Side-chain replacements in a minibinder against a bacterial NADPH-dependent FMN reductase-like protein

The binder covered a mostly helical surface of a bacterial NADPH-dependent FMN reductase-like domain-containing protein, where stretches near the two ends of the chain present nonpolar side chains among charged ones. All structures and binding effects described here were computed, and none was measured.

Target sequence: MRVMIKIAAINGSLREDSYSAKAIQIAIARIEALGAEVTFLDLRNMTLPFCDGGREYDQYPDVEKLRQTVKEADGLLLATPEYHGSVSGVMKNALDLMSFDELSGKVTGLISVLGGQPNSNALNHLRLIMRWVHGWVIPEQVAIGQAWQAFNEEGKLIDEKLSERFDKFAMSLVENSQKLR

Starting binder, 71 residues: SEEVAALLDQILSSFEGPGDGVGAALEMLRREGPKLSVEEVKERARKMAAAMKKHNGSKRDIAKLEEVIAQ

Modelled complex:
């Protein structure tokens, strides 16, 4: 199929100036330059309940917005700060509010940010989550350590090699979303 | 075709510096461009220009893409 690729993007931070928000926008720019359509599900502007193990959340129309956007997307882009060695609570909750209906077979790219030395803890946990729901996580990923010095005052990446990793990541996400949809 | 090759060369030689957000698109254009039609190359240029405008990319680079689109 040769129609436009749709990517749903979720940032796992409620902070206005989060580094994961900067990181996801860097990926979105590259994905859009590749001709894909990106829908950013901004959790700061959504009212989502805590998942209670059930499936009905009639009082929260943003749950249906989340579910439909991800279901209709060919690919999924997830960026999370590392909180306590893992994904953020809001990222996990957004994923828990969805099911196999939205996530099974979903081609997914992962980004993590942290203030300390780079590591893969949050990324490995996201891979476990996505594996459980039969997601298709691409091999490429981005881990940004020492995030406070990774971006200039305009929010652009300082490190050229990191910028090249974002390029390869975006190419892989779009290409695999096209091939596997 | 010779027309496609000229447009590709114009696009691929125009860009300077890292961090403008179109590196992935340029690499894909390098890989796939020789098999594209003129209009497909122009559509790729339109997508790159739109993304650069949205994400505060270089005005100089945007203008060069717009020159390609206009041909």
């Amino acid at each position: 199929m040769r129609v436009m690729i749709k990517i749903a993007a979720i940032n796992g931070s409620l902070r206005e100036d989060s580094y994961s928000a900067k990181a996801i926008q860097i990926a979105i720019a590259r994905i859009e330059a590749l001709g894909a359509e990106v829908t950013f599900l901004d959790l700061r502007n959504m009212t989502l309940p805590f998942c209670d193990g059930g499936r009905e959340y009639d009082q929260y129309p943003d749950v249906e917005k989340l579910r439909q956007t991800v279901k209709e997307a060919d690919g999924l882009l997830l960026a999370t700060p590392e909180y306590h060695g893992s994904v953020s609570g809001v990222m996990k909750n957004a994923l828990d509010l969805m099911s196999f209906d939205e996530l099974s077979g979903k081609v997914t790219g992962l980004i993590s940010v942290l203030g300390g030395q780079p590591n893969s803890n949050a990324l490995n946990h996201l891979r476990l989550i996505m594996r459980w729901v039969h997601g298709w996580v691409i091999p490429e990923q981005v881990a940004i350590g020492q995030a406070w010095q990774a971006f200039n005052e305009e929010g652009k990446l300082i490190d050229e090699k990191l910028s090249e990793r974002f390029d390869k990541f975006a190419m892989s996400l779009v290409e695999n979303s096209q091939k596997l949809r | 075709s010779e027309e496609v090759a000229a447009l590709l060369d114009q696009i691929l030689s125009s860009f300077e510096g890292p961090g403008d957000g179109v590196g992935a698109a340029l690499e894909m254009l390098r890989r796939e461009g020789p098999k594209l039609s003129v209009e497909e190359v122009k559509e790729r240029a339109r997508k790159m220009a739109a993304a650069m405008k949205k994400h505060n990319g270089s005005k100089r680079d945007i203008a060069k893409l717009e020159e390609v689109i206009a041909q």

At the start, binder helix 2 lay against target A33, L34, D167, M171 and E175, while helix 3 met target A29, E32, A33 and G35. Each mutant was made from, and compared with, the best design so far. All replacements were in the binder.

1. Predicted binding with N56R held about level. The backbone of loop residue N56 hydrogen-bonded to target K156. Arginine kept that bond and added one to the backbone of target E154, but this brought no evident benefit, and N56 was retained.

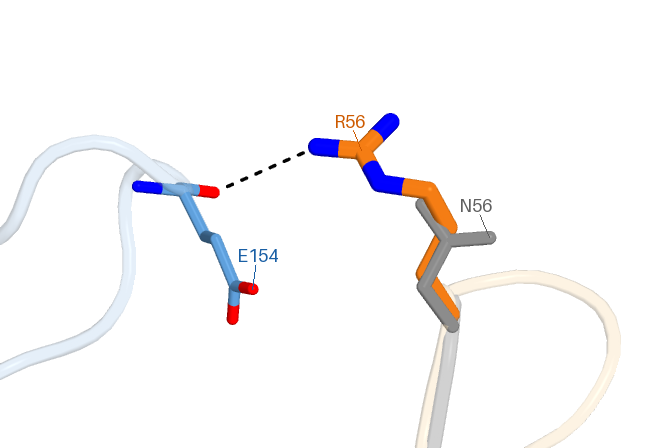
N56R beside target E154, with the old side chain in gray, the new one in orange and the target in blue. In every panel, a dashed line is a polar contact in that particular model; a bond that most other predictions lack is treated as absent in the text.

2. With K47F+A51K, the binder was predicted to hold the target far less firmly. In helix 3, K47 had rested on target G35, and A51 on target E32 and A33. The mutant could not be placed reliably and was discarded. Lysine may have been too large for position 51, though neither replacement was tested alone.

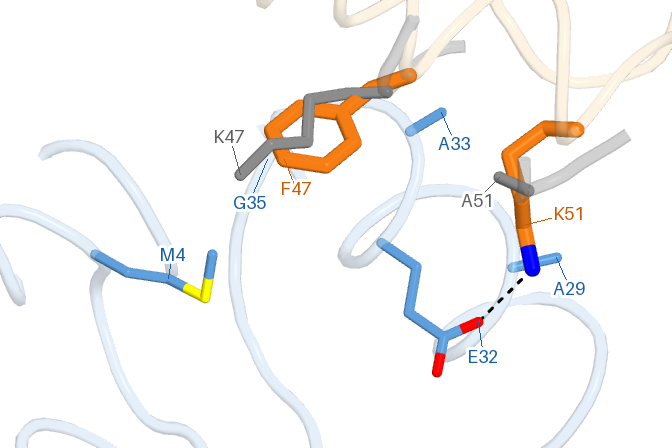
K47F+A51K with target M4, A29, E32, A33 and G35.

3. A24P+K47H made a tighter binder in the model, and both replacements were carried forward. In helix 2, proline kept alanine's contacts with target L34, D167 and M171 and also reached target R30, although the backbone hydrogen bond to D167 was lost. H47 lay against target G35, as lysine had. Binder M28 lost contact with target E175, and binder E32 no longer sat near that like charge. Broader packing or reduced repulsion may have helped, but neither replacement could be credited separately.

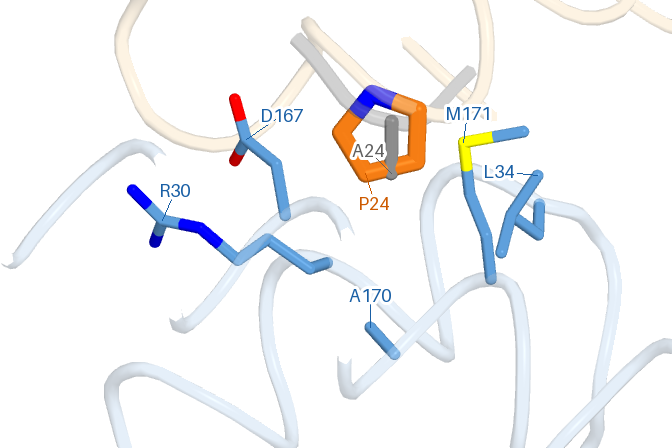
A24P with target R30, L34, D167, A170 and M171.

4. When A51V was tried, modelled binding dropped sharply. Valine touched target A29 as well as E32 and A33, and nearby contacts shifted. Binder V22 and H47 met target A33, H47 left target G35 and hydrogen-bonded to the backbone of target E32, and binder K54 stopped packing against that glutamate. The branched side chain probably disturbed a close fit between helices, so alanine stayed.

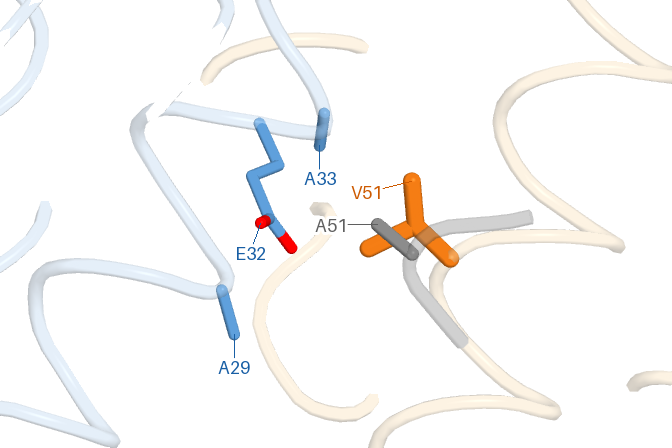
A51V with target A29, E32 and A33.

5. Compared with the best design so far, the V22T+E27R mutant showed a loss of predicted affinity. Threonine, like valine, only grazed target A33. R27 kept the contact with target M171 and formed a salt bridge with target D167, while binder M28 regained target E175. These contacts did not explain the loss, and the pair was dropped.

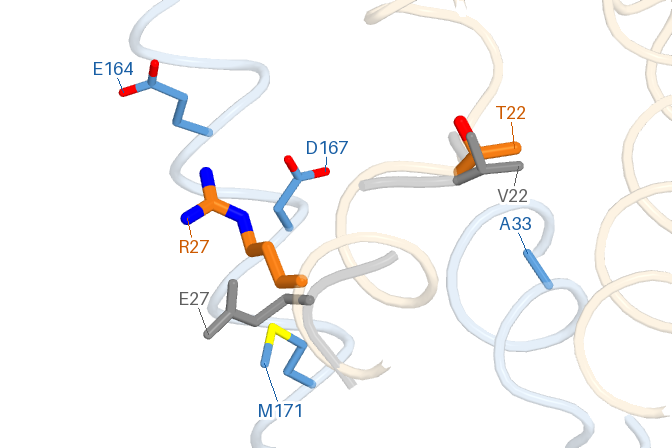
V22T+E27R with target A33, E164, D167 and M171.

6. Computed binding with G21L improved, and the replacement was kept. Both glycine and leucine at this loop position made only glancing contact with target A29, R30 and A33, so the contacts offered no clear cause. Leucine may have restricted a loop that glycine left flexible.

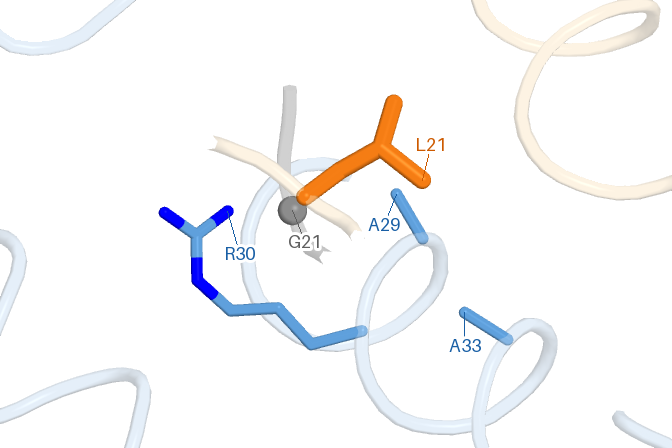
G21L with target A29, R30 and A33.

7. With L21N, the binder was expected to grip the target less firmly. Asparagine made more definite contacts than leucine, lying against target A29 and hydrogen-bonding to target R30. A polar amide must shed water to form such a bond, and the cost may have exceeded the return. Leucine was retained.

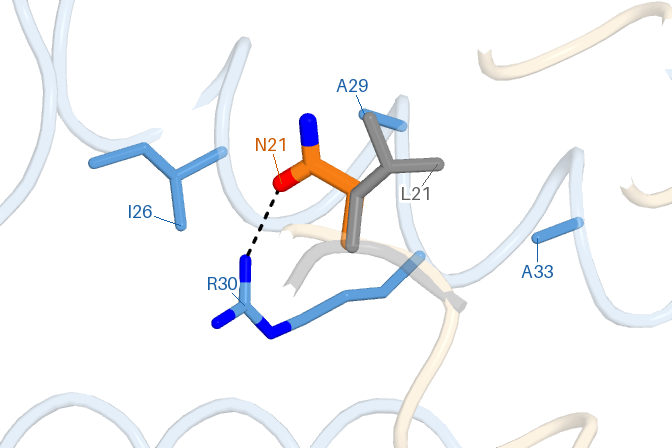
L21N with target I26, A29, R30 and A33.

8. L21Q+A25I was predicted to make a much looser binder and was not kept. L21 had skimmed the target and A25 had nestled against target A33 and L34, whereas the mutant had no dependable bound arrangement. Crowding by isoleucine was plausible, but could not be separated from the effect of glutamine.

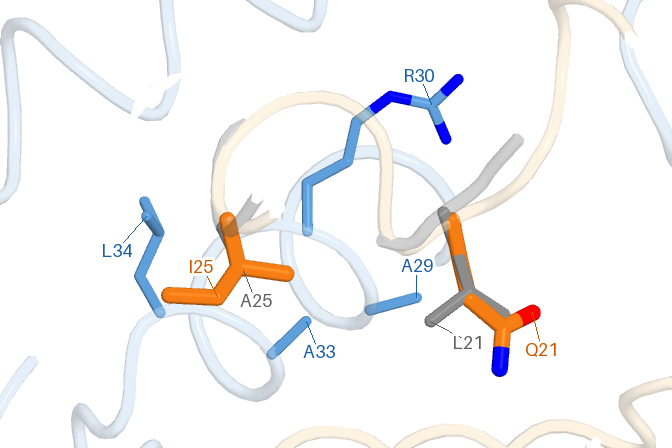
L21Q+A25I with target A29, R30, A33 and L34.

9. On testing K54P, binding fell steeply in the model. Lysine had lain against target E32 and formed a salt bridge with it, while proline made no lasting contact with the target. Besides removing the charge pair, proline probably distorted helix 3, since it lacks the backbone amide hydrogen needed within a helix. K54 stayed.

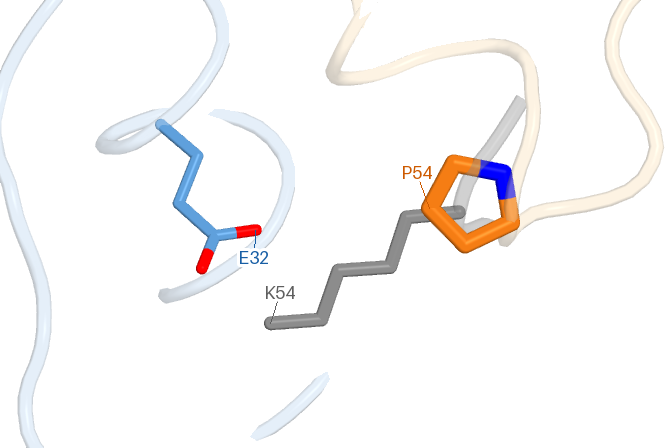
K54P with target E32.

10. Relative to the best design so far, K54A+H55A showed a large loss of computed affinity and was rejected. K54 had paired with target E32, and H55 had hydrogen-bonded to the same glutamate while touching target A29. The mutant's position on the target was uncertain. Because alanine suits helices, the loss pointed to the missing side-chain interactions, without showing which residue mattered more.

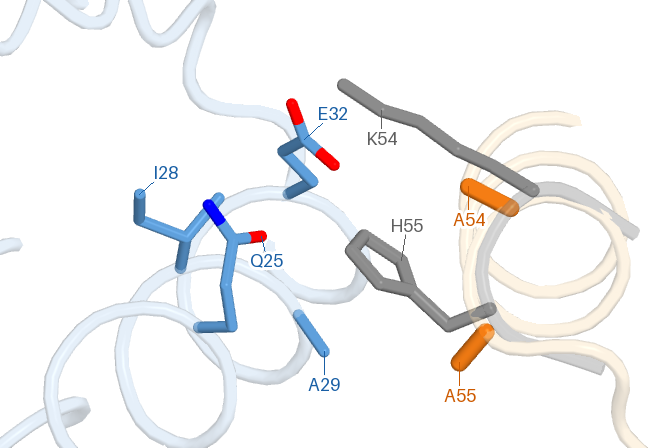
K54A+H55A laid onto the earlier design's pose, with target Q25, I28, A29 and E32.

11. Predicted binding with P24N worsened greatly. Asparagine still touched target L34, D167 and M171 and hydrogen-bonded to the D167 backbone, but lost target R30. Binder A25, E27 and M28 also lost contact with target A33, M171 and L34, respectively. Proline, which was retained, appeared to seat helix 2 in a way that the new hydrogen bond could not replace.

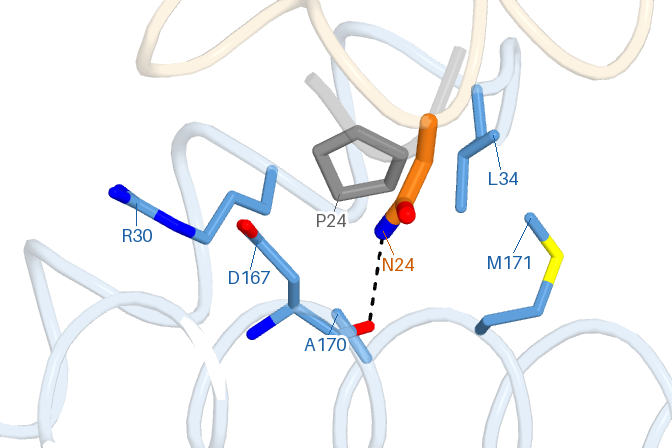
P24N with target R30, L34, D167, A170 and M171.

12. With A25P, the modelled binder held the target less firmly. Proline preserved alanine's contacts with target A33 and L34, and binder L21 settled onto target A29, but binder M28 parted from target L34. A second consecutive proline may have altered the set of helix 2, and alanine was kept.

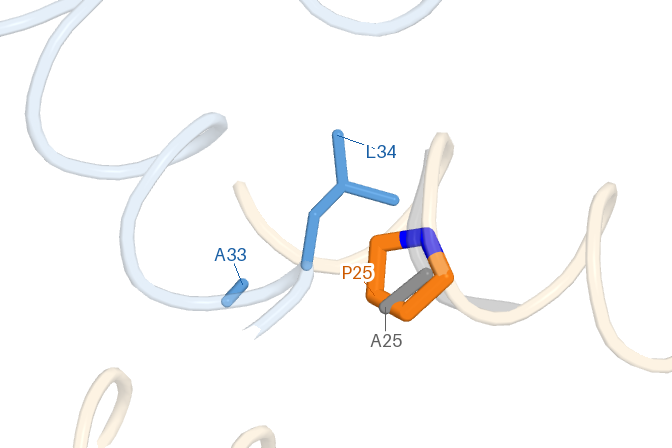
A25P with target A33 and L34.

13. P24I+E40Y gave a far looser binder by prediction and was set aside. No trustworthy complex emerged. P24 had contacted target R30, L34, D167 and M171, whereas E40 in helix 3 had no consistent partner on the target. Losing proline was therefore the likelier cause, although tyrosine could have contributed.

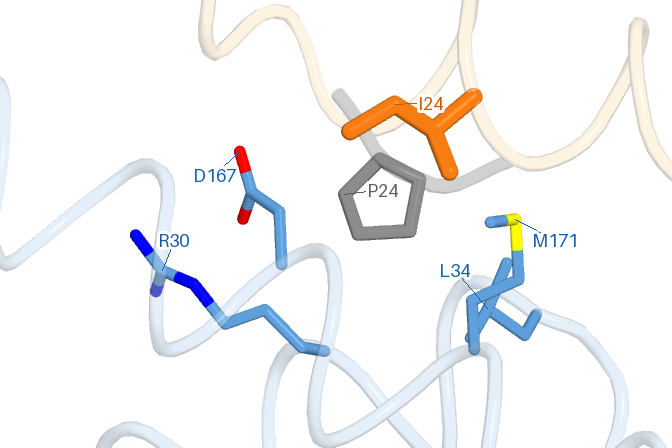
P24I with target R30, L34, D167 and M171.

14. When K54R was tried, computed binding stayed about the same. Arginine kept the salt bridge to target E32 without lysine's packing against it, and binder L21 gained contact with target A29. This suggested that positive charge mattered more here than exact shape. Lysine remained in place.

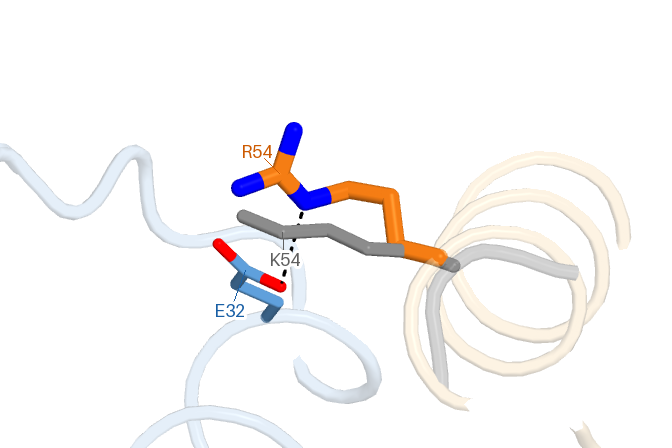
K54R with target E32.

15. Against the best design so far, the L21W mutant showed a large loss of modelled affinity. Tryptophan pressed against target A29, R30 and A33, which leucine had only brushed. Its large, rigid ring may have been hard to accommodate despite the added contact, and leucine stayed.

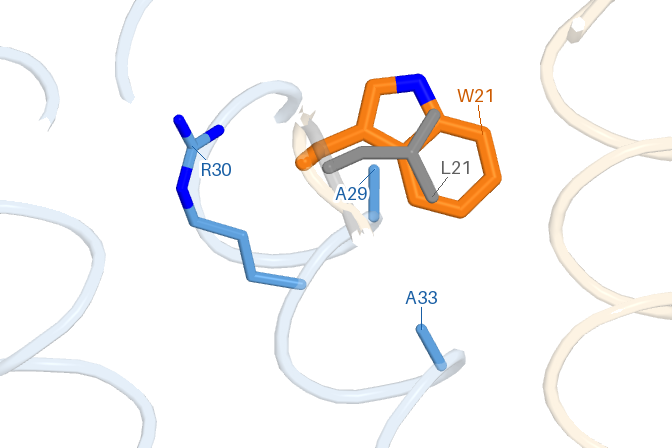
L21W with target A29, R30 and A33.

16. Predicted binding with D20K improved, and the replacement was carried forward. Aspartate had formed salt bridges with target R30 and K156, while lysine scarcely touched target R30 and D167. However, binder P18 now lay against target E164, and the backbone of binder G19 hydrogen-bonded to target R30 and D167. The loop seemingly settled into a position worth more than the lost salt bridges.

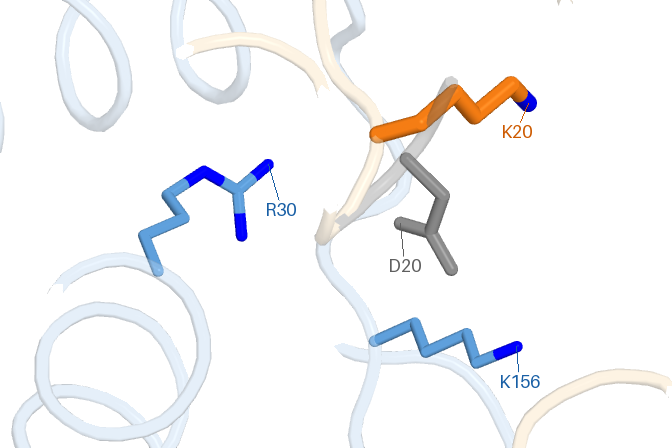
D20K with target R30 and K156.

17. With K20Q, the binder was computed to hold the target less firmly. Glutamine was as marginal as lysine beside target R30 and D167, but binder P18 lost target E164 and binder G19 lost its bond to target D167. A positive charge may have helped draw the loop toward these acidic residues. Lysine was retained.

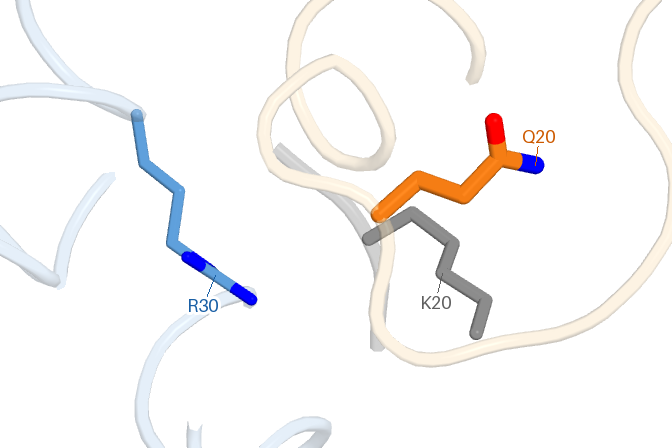
K20Q with target R30.

The best design overall was mutant 16, which carried D20K+G21L+A24P+K47H. It was predicted to bind far better than the starting design, and its interface was modelled with confidence.

Final binder: SEEVAALLDQILSSFEGPGKLVGPALEMLRREGPKLSVEEVKERARHMAAAMKKHNGSKRDIAKLEEVIAQ

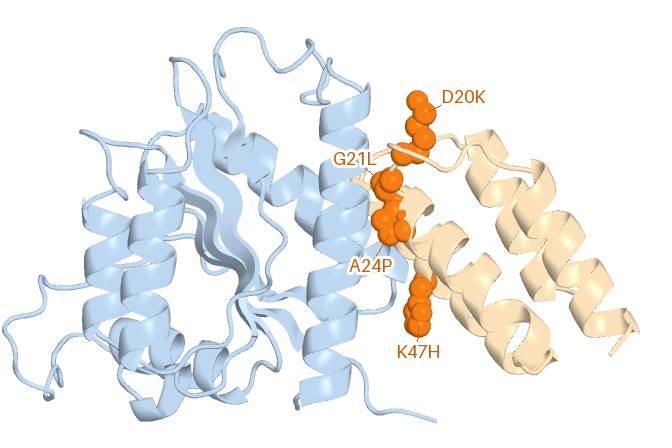
The whole final complex, with the target in pale blue, the binder in pale orange and side chains that differ from the start as orange spheres.

The predictions favored compact side chains where the binder helices met this target. These were proline at binder position 24, against target R30, L34, D167 and M171, and alanine at positions 25 and 51, around target A33. Binder E27 and M28 extended the packing over target M171, and H47 covered target G35, although their separate contributions were not established. Target E32 was best served by a positive residue, lysine or arginine, at binder position 54, with H55 alongside as a hydrogen-bond partner.

In the binder loop, the predictions favored lysine at position 20, which accompanied closer engagement of P18 and G19, and a medium-sized nonpolar residue, leucine, at 21. They disfavored asparagine or tryptophan at 21, asparagine at 24, proline at 25 or 54, and added bulk at 51. An extra hydrogen bond or salt bridge was by itself a poor guide to predicted affinity, especially when the surrounding packing suffered.